Substitutions in a minibinder against a Stenotrophomonas protein

The target was a C-type lysozyme inhibitor domain-containing protein from an unclassified Stenotrophomonas.

Target sequence: MNEQERKGSSLGWAMLFLPVLIAGCSFSPKAVLELKPSVARECDTPVETSVYWDVSPLGLKNATLEISDVGAPSKFWHAGDERGTAEAPAWARDGYTVTLLSANGVVLARRTLTTIACE

Starting binder: QYEEYEEYEKEEKMFESLSKMVRSILKEKGNPQYAIDFLLFVYARNSDDPIITRVVIRLLIILLSQ

Backbone model:
């Protein structure tokens, strides 16, 4: 019925392009944001938290932190140098989110406390 | 009395934090307009918070007085 395709010609060309597309994606510098703890027992909340940030991989010299609770808009919390730590009182419940921003208001990273059930 | 002391402490910690940021922006950029723009951004996102609003206004007055 159908004449068979010439062997290997179209397959060989497709393989030449595939590696180029994959190789281009991996090495964007990123800000560091750590929230400790990132997981807590629900019955232990609200918990104190500690935040570490470092925006120096992006060439930035300063940054801000915002906080939000579930369903609420974020609000300014802390501003600092290119890297540092900040400690918060026992505010954090399930879904508490810390957002790291540049001076221009660009969101650089986010971290959220999650909880696990007690019992 | 306790509530009033706690609110004063919050405001002064906020002032120190935002002051440090303003000084960092001035050192990096020179032109005070960049620090003003930052403070207006903070105000726009936090205008319902009287502590943040007061701190932003205090810092804007300082910048504009120079």
């Amino acid at each position: 019925m159908n004449e068979q395709e010439r062997k290997g010609s179209s397959l060989g060309w497709a393989m030449l392009f595939l590696p180029v597309l994959i190789a281009g994606c991996s090495f964007s510098p990123k800000a560091v944001l750590e929230l400790k703890p990132s997981v807590a027992r629900e019955c232990d909340t609200p918990v104190e938290t500690s935040v570490y940030w470092d925006v120096s991989p992006l060439g930035l010299k300063n940054a801000t932190l915002e906080i939000s609770d579930v369903g609420a808009p974020s609000k300014f919390w802390h501003a600092g140098d290119e890297r540092g730590t900040a400690e918060a009182p026992a505010w954090a419940r399930d879904g508490y989110t810390v957002t790291l921003l540049s001076a221009n208001g660009v969101v650089l990273a986010r971290r959220t406390l999650t909880t696990i059930a007690c019992e | 009395q306790y509530e009033e002391y706690e609110e004063y402490e919050k405001e002064e910690k906020m002032f120190e934090s935002l002051s440090k940021m303003v000084r960092s922006i001035l050192k990096e950029k020179g032109n005070p307009q960049y620090a003003i723009d930052f403070l207006l951004f903070v105000y726009a996102r936090n205008s319902d918070d009287p502590i943040i609003t007061r701190v932003v206004i205090r810092l804007l007055i300082i910048l504009l007085s120079q």

All structures and binding effects described here were computed, and none were measured.

The first variant, S17F, replaced a serine in the binder's first helix that hydrogen-bonded to the backbone of target Ala79. Computed binding went down sharply, and the binder could no longer be placed reliably. Phenylalanine cannot make that side-chain hydrogen bond, and its ring was probably too large to sit so near the target's strand.

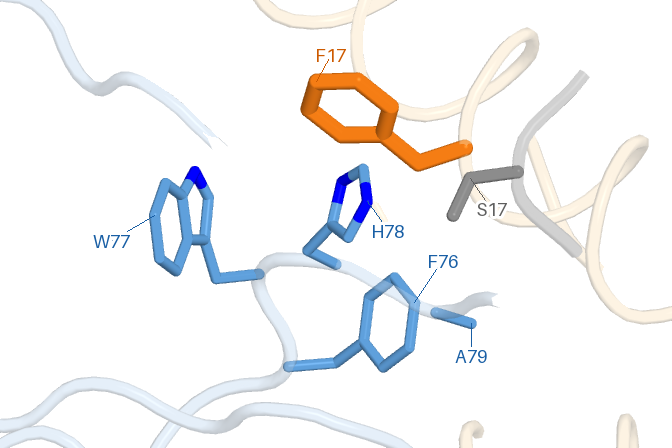
S17F, with the old side chain in gray, the new one in orange and target Phe76, Trp77, His78 and Ala79 in blue. Dashes in these pictures mark polar contacts in a single prediction; only those that persist from model to model count as bonds in the text.

One helical turn along, M21L changed a methionine lying against target Asn62, Ala63, Thr64, Ala79 and Ala103. Predicted affinity decreased steeply. No convincing complex emerged, perhaps because branched leucine fitted poorly where a slender, flexible chain had lain.

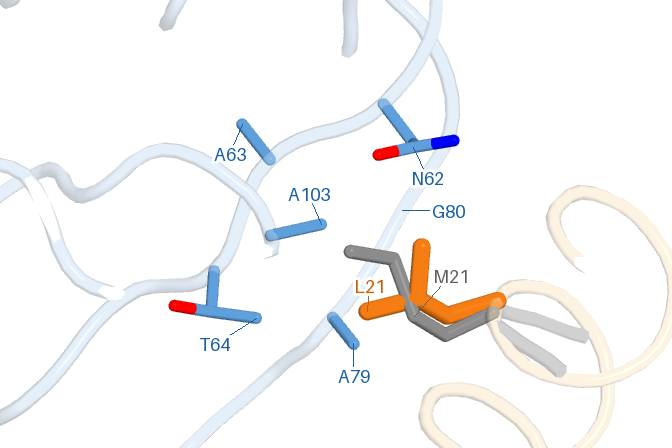
M21L among target Asn62, Ala63, Thr64, Ala79, Gly80 and Ala103.

L18Y put tyrosine in place of a first-helix leucine that touched target Phe76. This variant was predicted to bind far more weakly. Its placement was uncertain, so crowding by the larger ring is only a plausible guess.

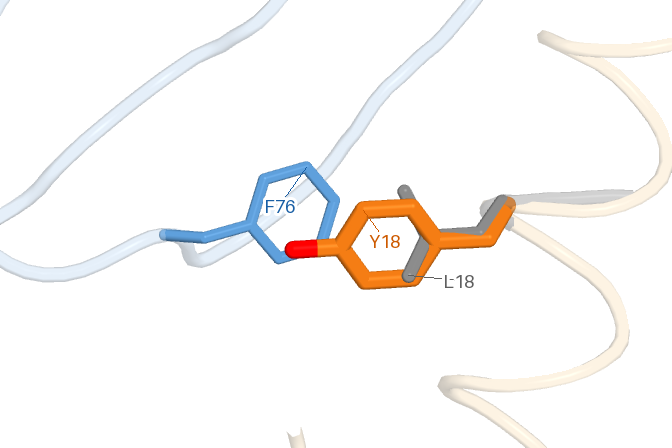
L18Y beside target Phe76, with the variant overlaid on the earlier pose.

K13E/I52L changed a first-helix lysine with no lasting target contact and a third-helix isoleucine that grazed target Phe76. The pair was predicted to be neutral and was not kept. Binder Leu52 rested more fully on Phe76, and binder Ser17 settled against target Ala79, while Glu13 stayed out of the interface. The added contacts brought no evident net benefit.

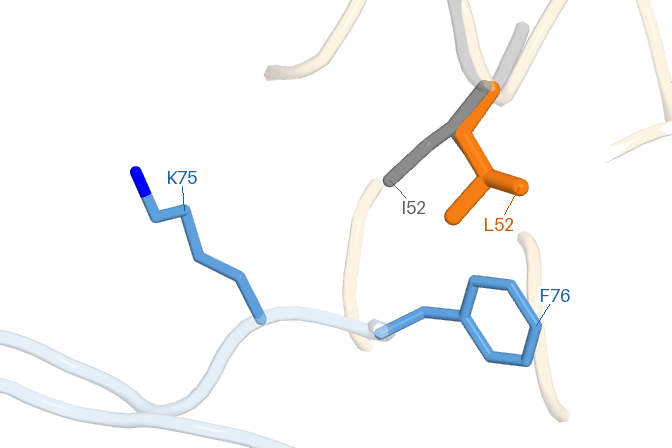
I52L near target Lys75 and Phe76.

L18P/F38W replaced both the leucine beside target Phe76 and a second-helix phenylalanine that covered target Thor64 and Ala103. Together they were predicted to weaken binding greatly, leaving no dependable bound structure. Proline may have disrupted the first helix, tryptophan may have been too bulky, or both.

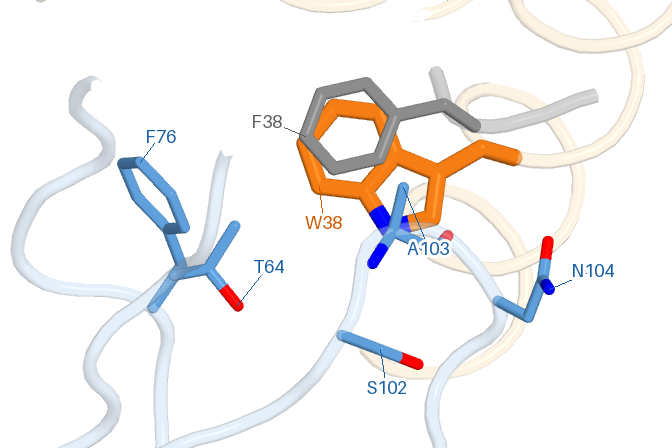
F38W overlaid on the earlier pose, near target Thr64, Phe76 and Ala103.

F38Y added just a hydroxyl to that same ring over target Thor64 and Ala103. Predicted affinity increased, making this the best design so far. Binder Tyr38 still touched Ala103 and now hydrogen-bonded to Thr64, although binder Met21 lost its contact with that threonine. The likely advantage was a polar partner for Thor64 at little cost in size.

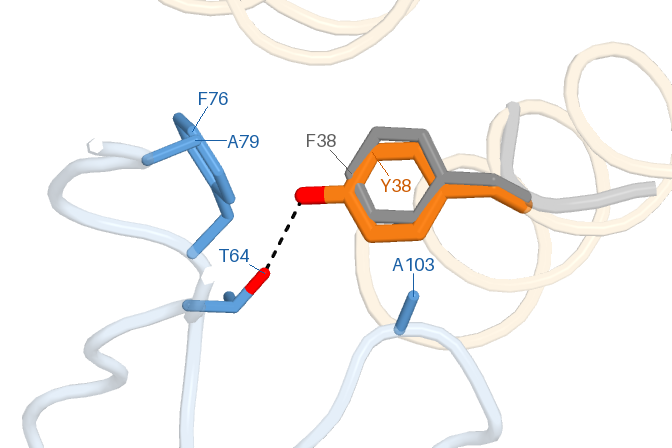
F38Y with target Thr64, Phe76, Ala79 and Ala103.

With Tyr38 in place, L18F swapped the leucine against target Phe76 for phenylalanine. Computed binding went down a long way. The new ring reached both Phe76 and Ala79 on the target, and binder Phe41 and Arg45 also met Phe76. However, binder Met14 came off Phe76 and binder Ile25 off target Ala103, suggesting that the extra bulk disturbed the seating of the first helix.

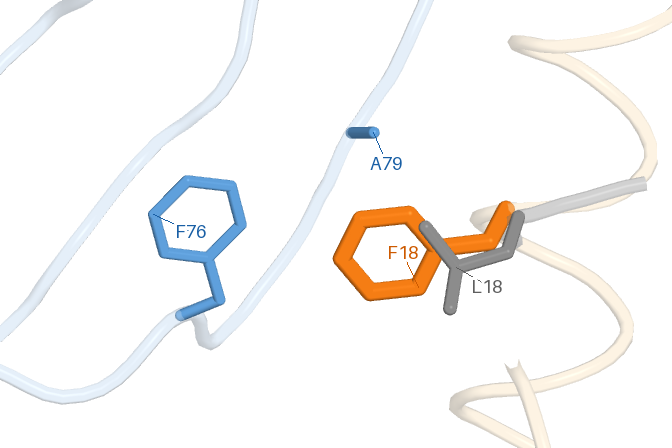
L18F next to target Phe76 and Ala79.

In the second helix, F41I replaced a ring that rested on Gly105 in a target loop. The variant was predicted to bind more tightly and was carried forward. Binder Ile41 touched target Asn104 instead, and binder Arg45 gained contact with target Leu101, while binder Ile25 and Val42 eased away from the target. A smaller side chain may have fitted this loop more comfortably.

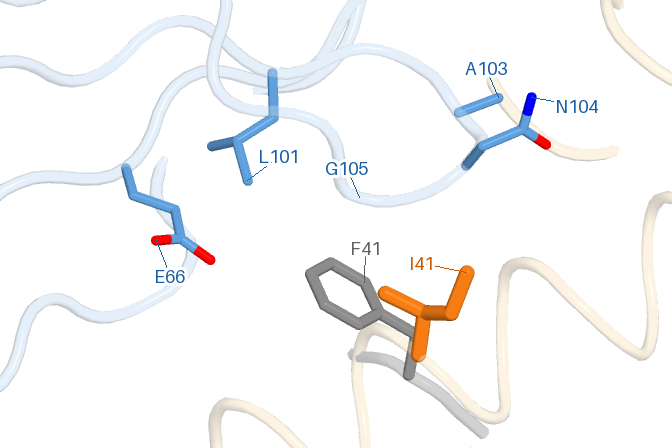
F41I with target Glu66, Leu101, Ala103, Asn104 and Gly105.

V42I/N46A enlarged a second-helix valine that only brushed target Phe76 and shortened an asparagine in the following loop. That asparagine touched target Lys75 and Phe76 and hydrogen-bonded to the Phe76 backbone. The combination was predicted to be strongly deleterious. Binder Ile42 now pressed against Phe76, and binder Arg45 traded target Leu101 for a hydrogen bond to target Ser74, but Ala46 made no consistent contact. Losing the backbone bond is a likely cause, although neither substitution was tried alone.

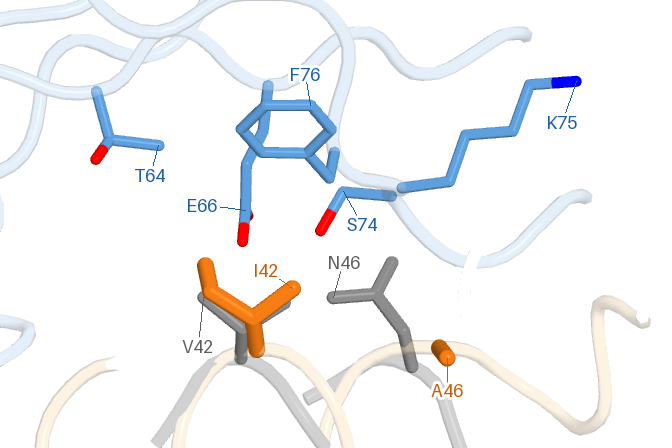
V42I/N46A with target Thr64, Glu66, Ser74, Lys75 and Phe76.

S17A/I25T changed the serine bonded to the backbone of target Ala79 and an isoleucine in light contact with target Asn62 and Ala103. Predicted affinity decreased greatly. Both new side chains only skimmed the target, and binder Glu28 lost its hydrogen bond to Asn62. The missing serine hydroxyl could account for this, but the threonine may have contributed.

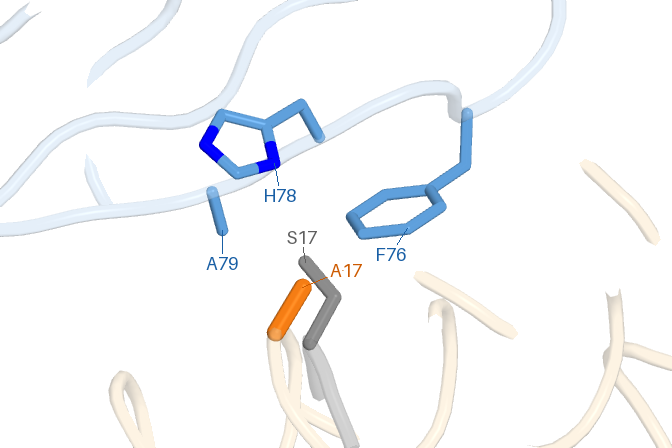
S17A near target Phe76, His78 and Ala79.

K10Q removed a first-helix positive charge that sat close to another, target Lys75. Computed binding was essentially unchanged, so the lysine stayed. Binder Gln10 had no persistent target partner, and binder Val42 regained contact with target Phe76. Any repulsion between the flexible lysines had probably been mild.

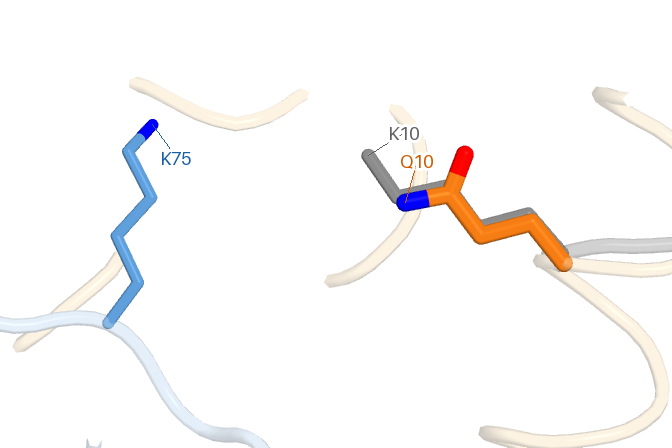
K10Q beside target Lys75.

M14F/Y43A replaced a first-helix methionine on target Phe76 and a second-helix tyrosine with no regular target contact. The pair was predicted to strengthen binding, and both substitutions joined the best design so far. Binder Phe14 kept the Phe76 contact and binder Ile52 closed in on the same ring, while binder Asn46 lost touch with target Lys75. Aromatic packing may have helped, or removing the tyrosine may have let the helices resettle.

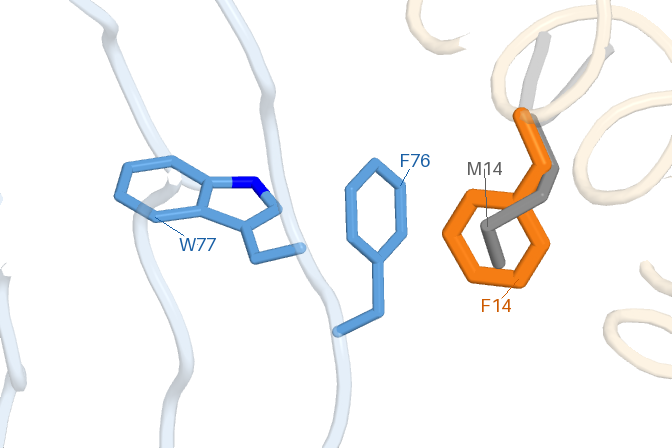
M14F with target Phe76 and Trp77.

M21S/I52L shortened the methionine spanning target Asn62, Ala63, Ala79 and Ala103 and changed the isoleucine on target Phe76. Computed binding went up, and both were kept. Binder Ser21 lay against target Ala79 and Gly80, hydrogen-bonding to Asn62 and the Gly80 backbone, while binder Leu52 stayed on Phe76.

Nearby, binder Ser17 nestled against target His78 and Ala79, and binder Ser24 bonded to the backbone of target Lys61. The salt bridge from binder Lys20 to target Asp81 disappeared, as did the bonds from binder Ser24 and Glu28 to Asn62. A small polar residue plausibly let the helix lie closer. I52L had earlier been part of a neutral pair, which points toward the serine without isolating its effect.

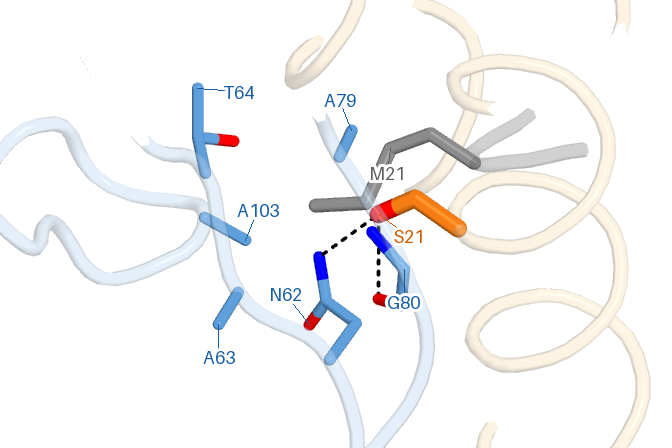
M21S among target Asn62, Ala63, Thor64, Ala79, Gly80 and Ala103.

Near the end of the first helix, E28F replaced a glutamate lying against target Lys61. The variant was predicted to bind much more weakly and had no well-defined position on the target. A large nonpolar ring was probably a poor neighbor for this charged loop residue.

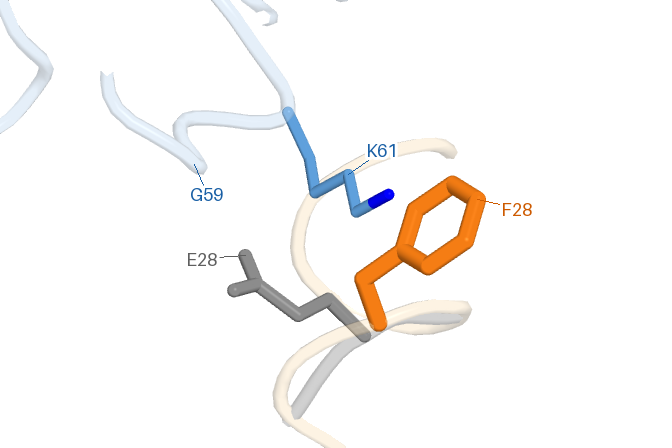
E28F overlaid on the earlier pose, beside target Gly59 and Lys61.

E28Q turned the same glutamate on target Lys61 into its uncharged amide. Predicted affinity held about level, and the glutamate was retained. Glutamine preserved the Lys61 contact, suggesting that a negative charge was not essential here.

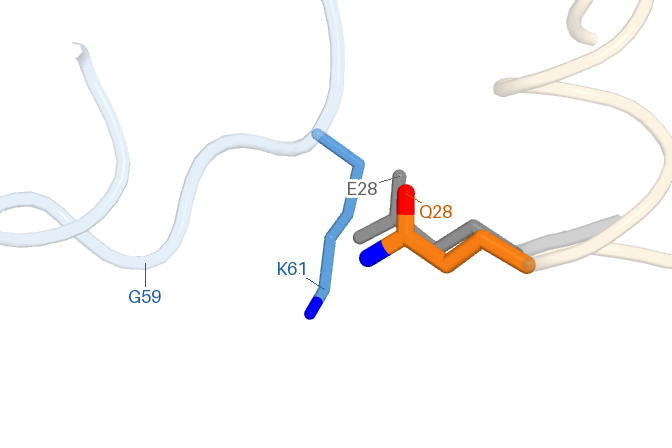
E28Q beside target Gly59 and Lys61.

E28R reversed the charge of that glutamate next to target Lys61. This was predicted to weaken binding severely. The arginine still touched Lys61, and binder Tyr5 picked up contacts with target Trp77, Pro89 and Trp91. Binder Ser21, however, lost its bond to target Asn62 and its close fit against target Ala79 and Gly80. A long positive side chain beside a lysine may have tilted the helix away.

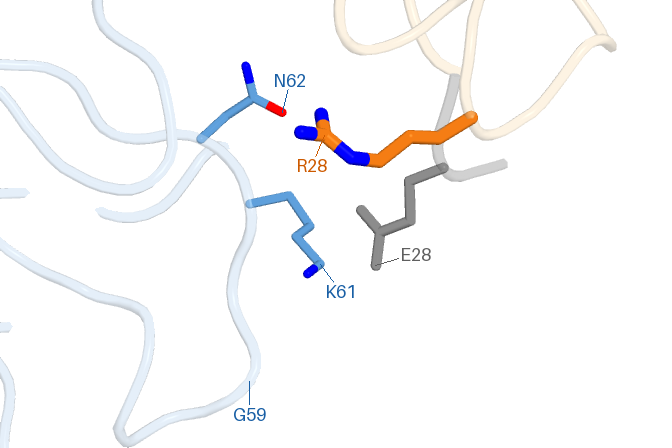
E28R with target Gly59, Lys61 and Asn62.

S17Q lengthened the serine that touched target His78 and Ala79 and bonded to the Ala79 backbone. Computed binding went down dramatically. The binder shifted position, leaving Gln17 without a stable partner and separating binder Phe14 from target Trp77 and binder Ser21 from target Asn62 and Ala79. Glutamine can form hydrogen bonds, but it was apparently too long for this spot.

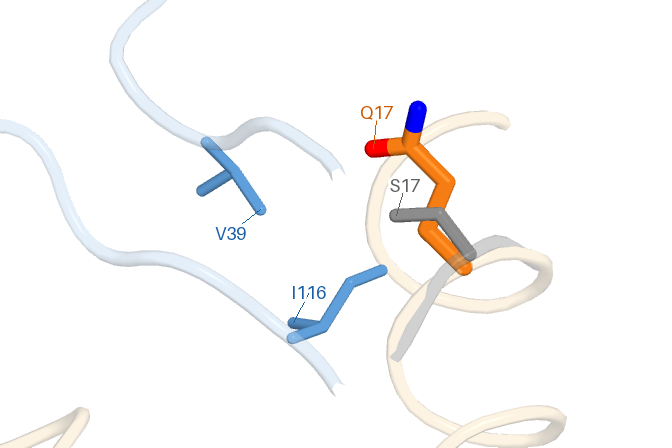
S17Q with target Val39 and Ile116, the old binder overlaid on the new pose.

Y38W exchanged the tyrosine that bonded to target Thor64 and touched target Ala103 for tryptophan. The substitution was predicted to be highly deleterious, and no trustworthy binding arrangement remained. The double ring lacks the hydroxyl and probably exceeded the space that had accommodated phenylalanine and tyrosine.

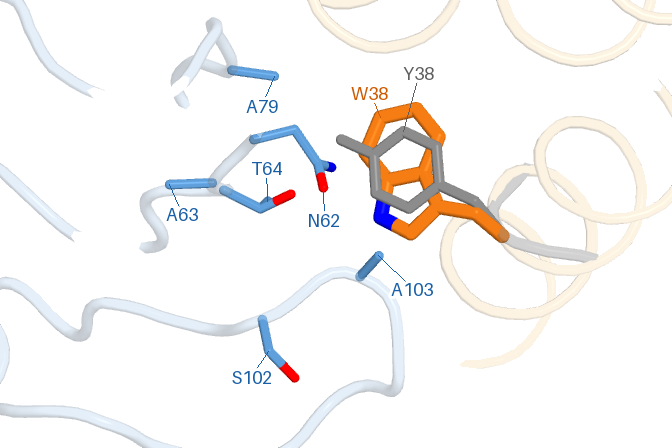
Y38W overlaid on the earlier pose, near target Asn62, Thr64, Ala79 and Ala103.

S24D replaced a first-helix serine that bonded to the backbone of target Lys61 and touched target Asp81. Predicted affinity decreased sharply. The new aspartate put a negative charge beside Asp81, and although binder Lys20 recovered its salt bridge there, binder Ser21 lost its hydrogen bonds to target Asn62 and Gly80. Repulsion likely unseated this stretch of helix.

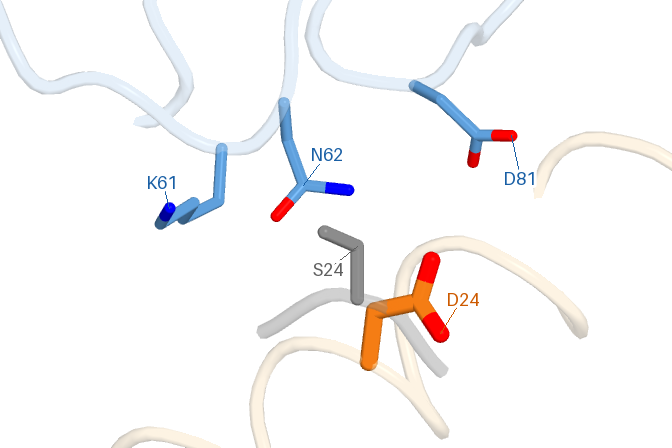
S24D with target Lys61, Asn62 and Asp81.

The best design overall carried M14F/M21S/F38Y/F41I/Y43A/I52L. It was predicted to bind far more tightly than the starting binder, with a confidently modelled interface.

Final binder: QYEEYEEYEKEEKFFESLSKSVRSILKEKGNPQYAIDYLLIVAARNSDDPILTRVVIRLLIILLSQ

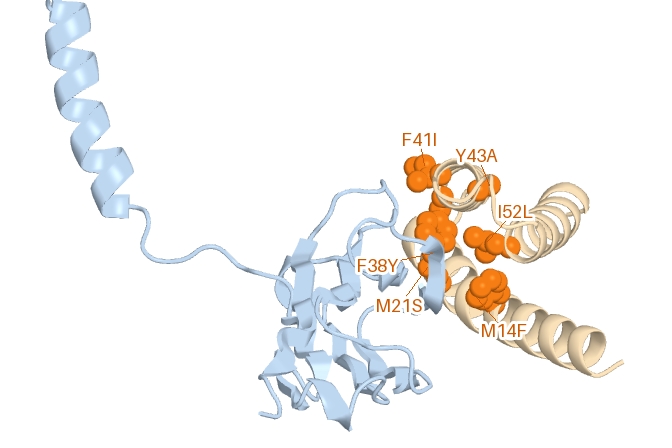
The final complex, with the target in pale blue, the binder in pale orange and side chains that differ from the start as orange spheres.

The predictions favored small polar side chains where the binder's first helix crossed target Lys61, Asn62 and Ala79 through Asp81. Serines at binder positions 17, 21 and 24 each hydrogen-bonded to the target backbone. Around target Phe76 they favored a hydrophobic group of binder Phe14, Leu18 and Leu52, with binder Asn46 bonding to the backbone. In the second helix, tyrosine at 38 suited target Thor64, isoleucine at 41 suited the loop at target Asn104, and Arg45, which was never varied, formed a salt bridge with target Glu66. Either glutamate or glutamine served at binder position 28.

The same predictions argued against larger residues at binder position 17, aromatic rings at 18, leucine at 21, a negative charge at 24, phenylalanine or arginine at 28, and tryptophan at 38. Less directly, the paired substitutions cautioned against giving up the bonds that binder Ser17 and Asn46 made to the target backbone.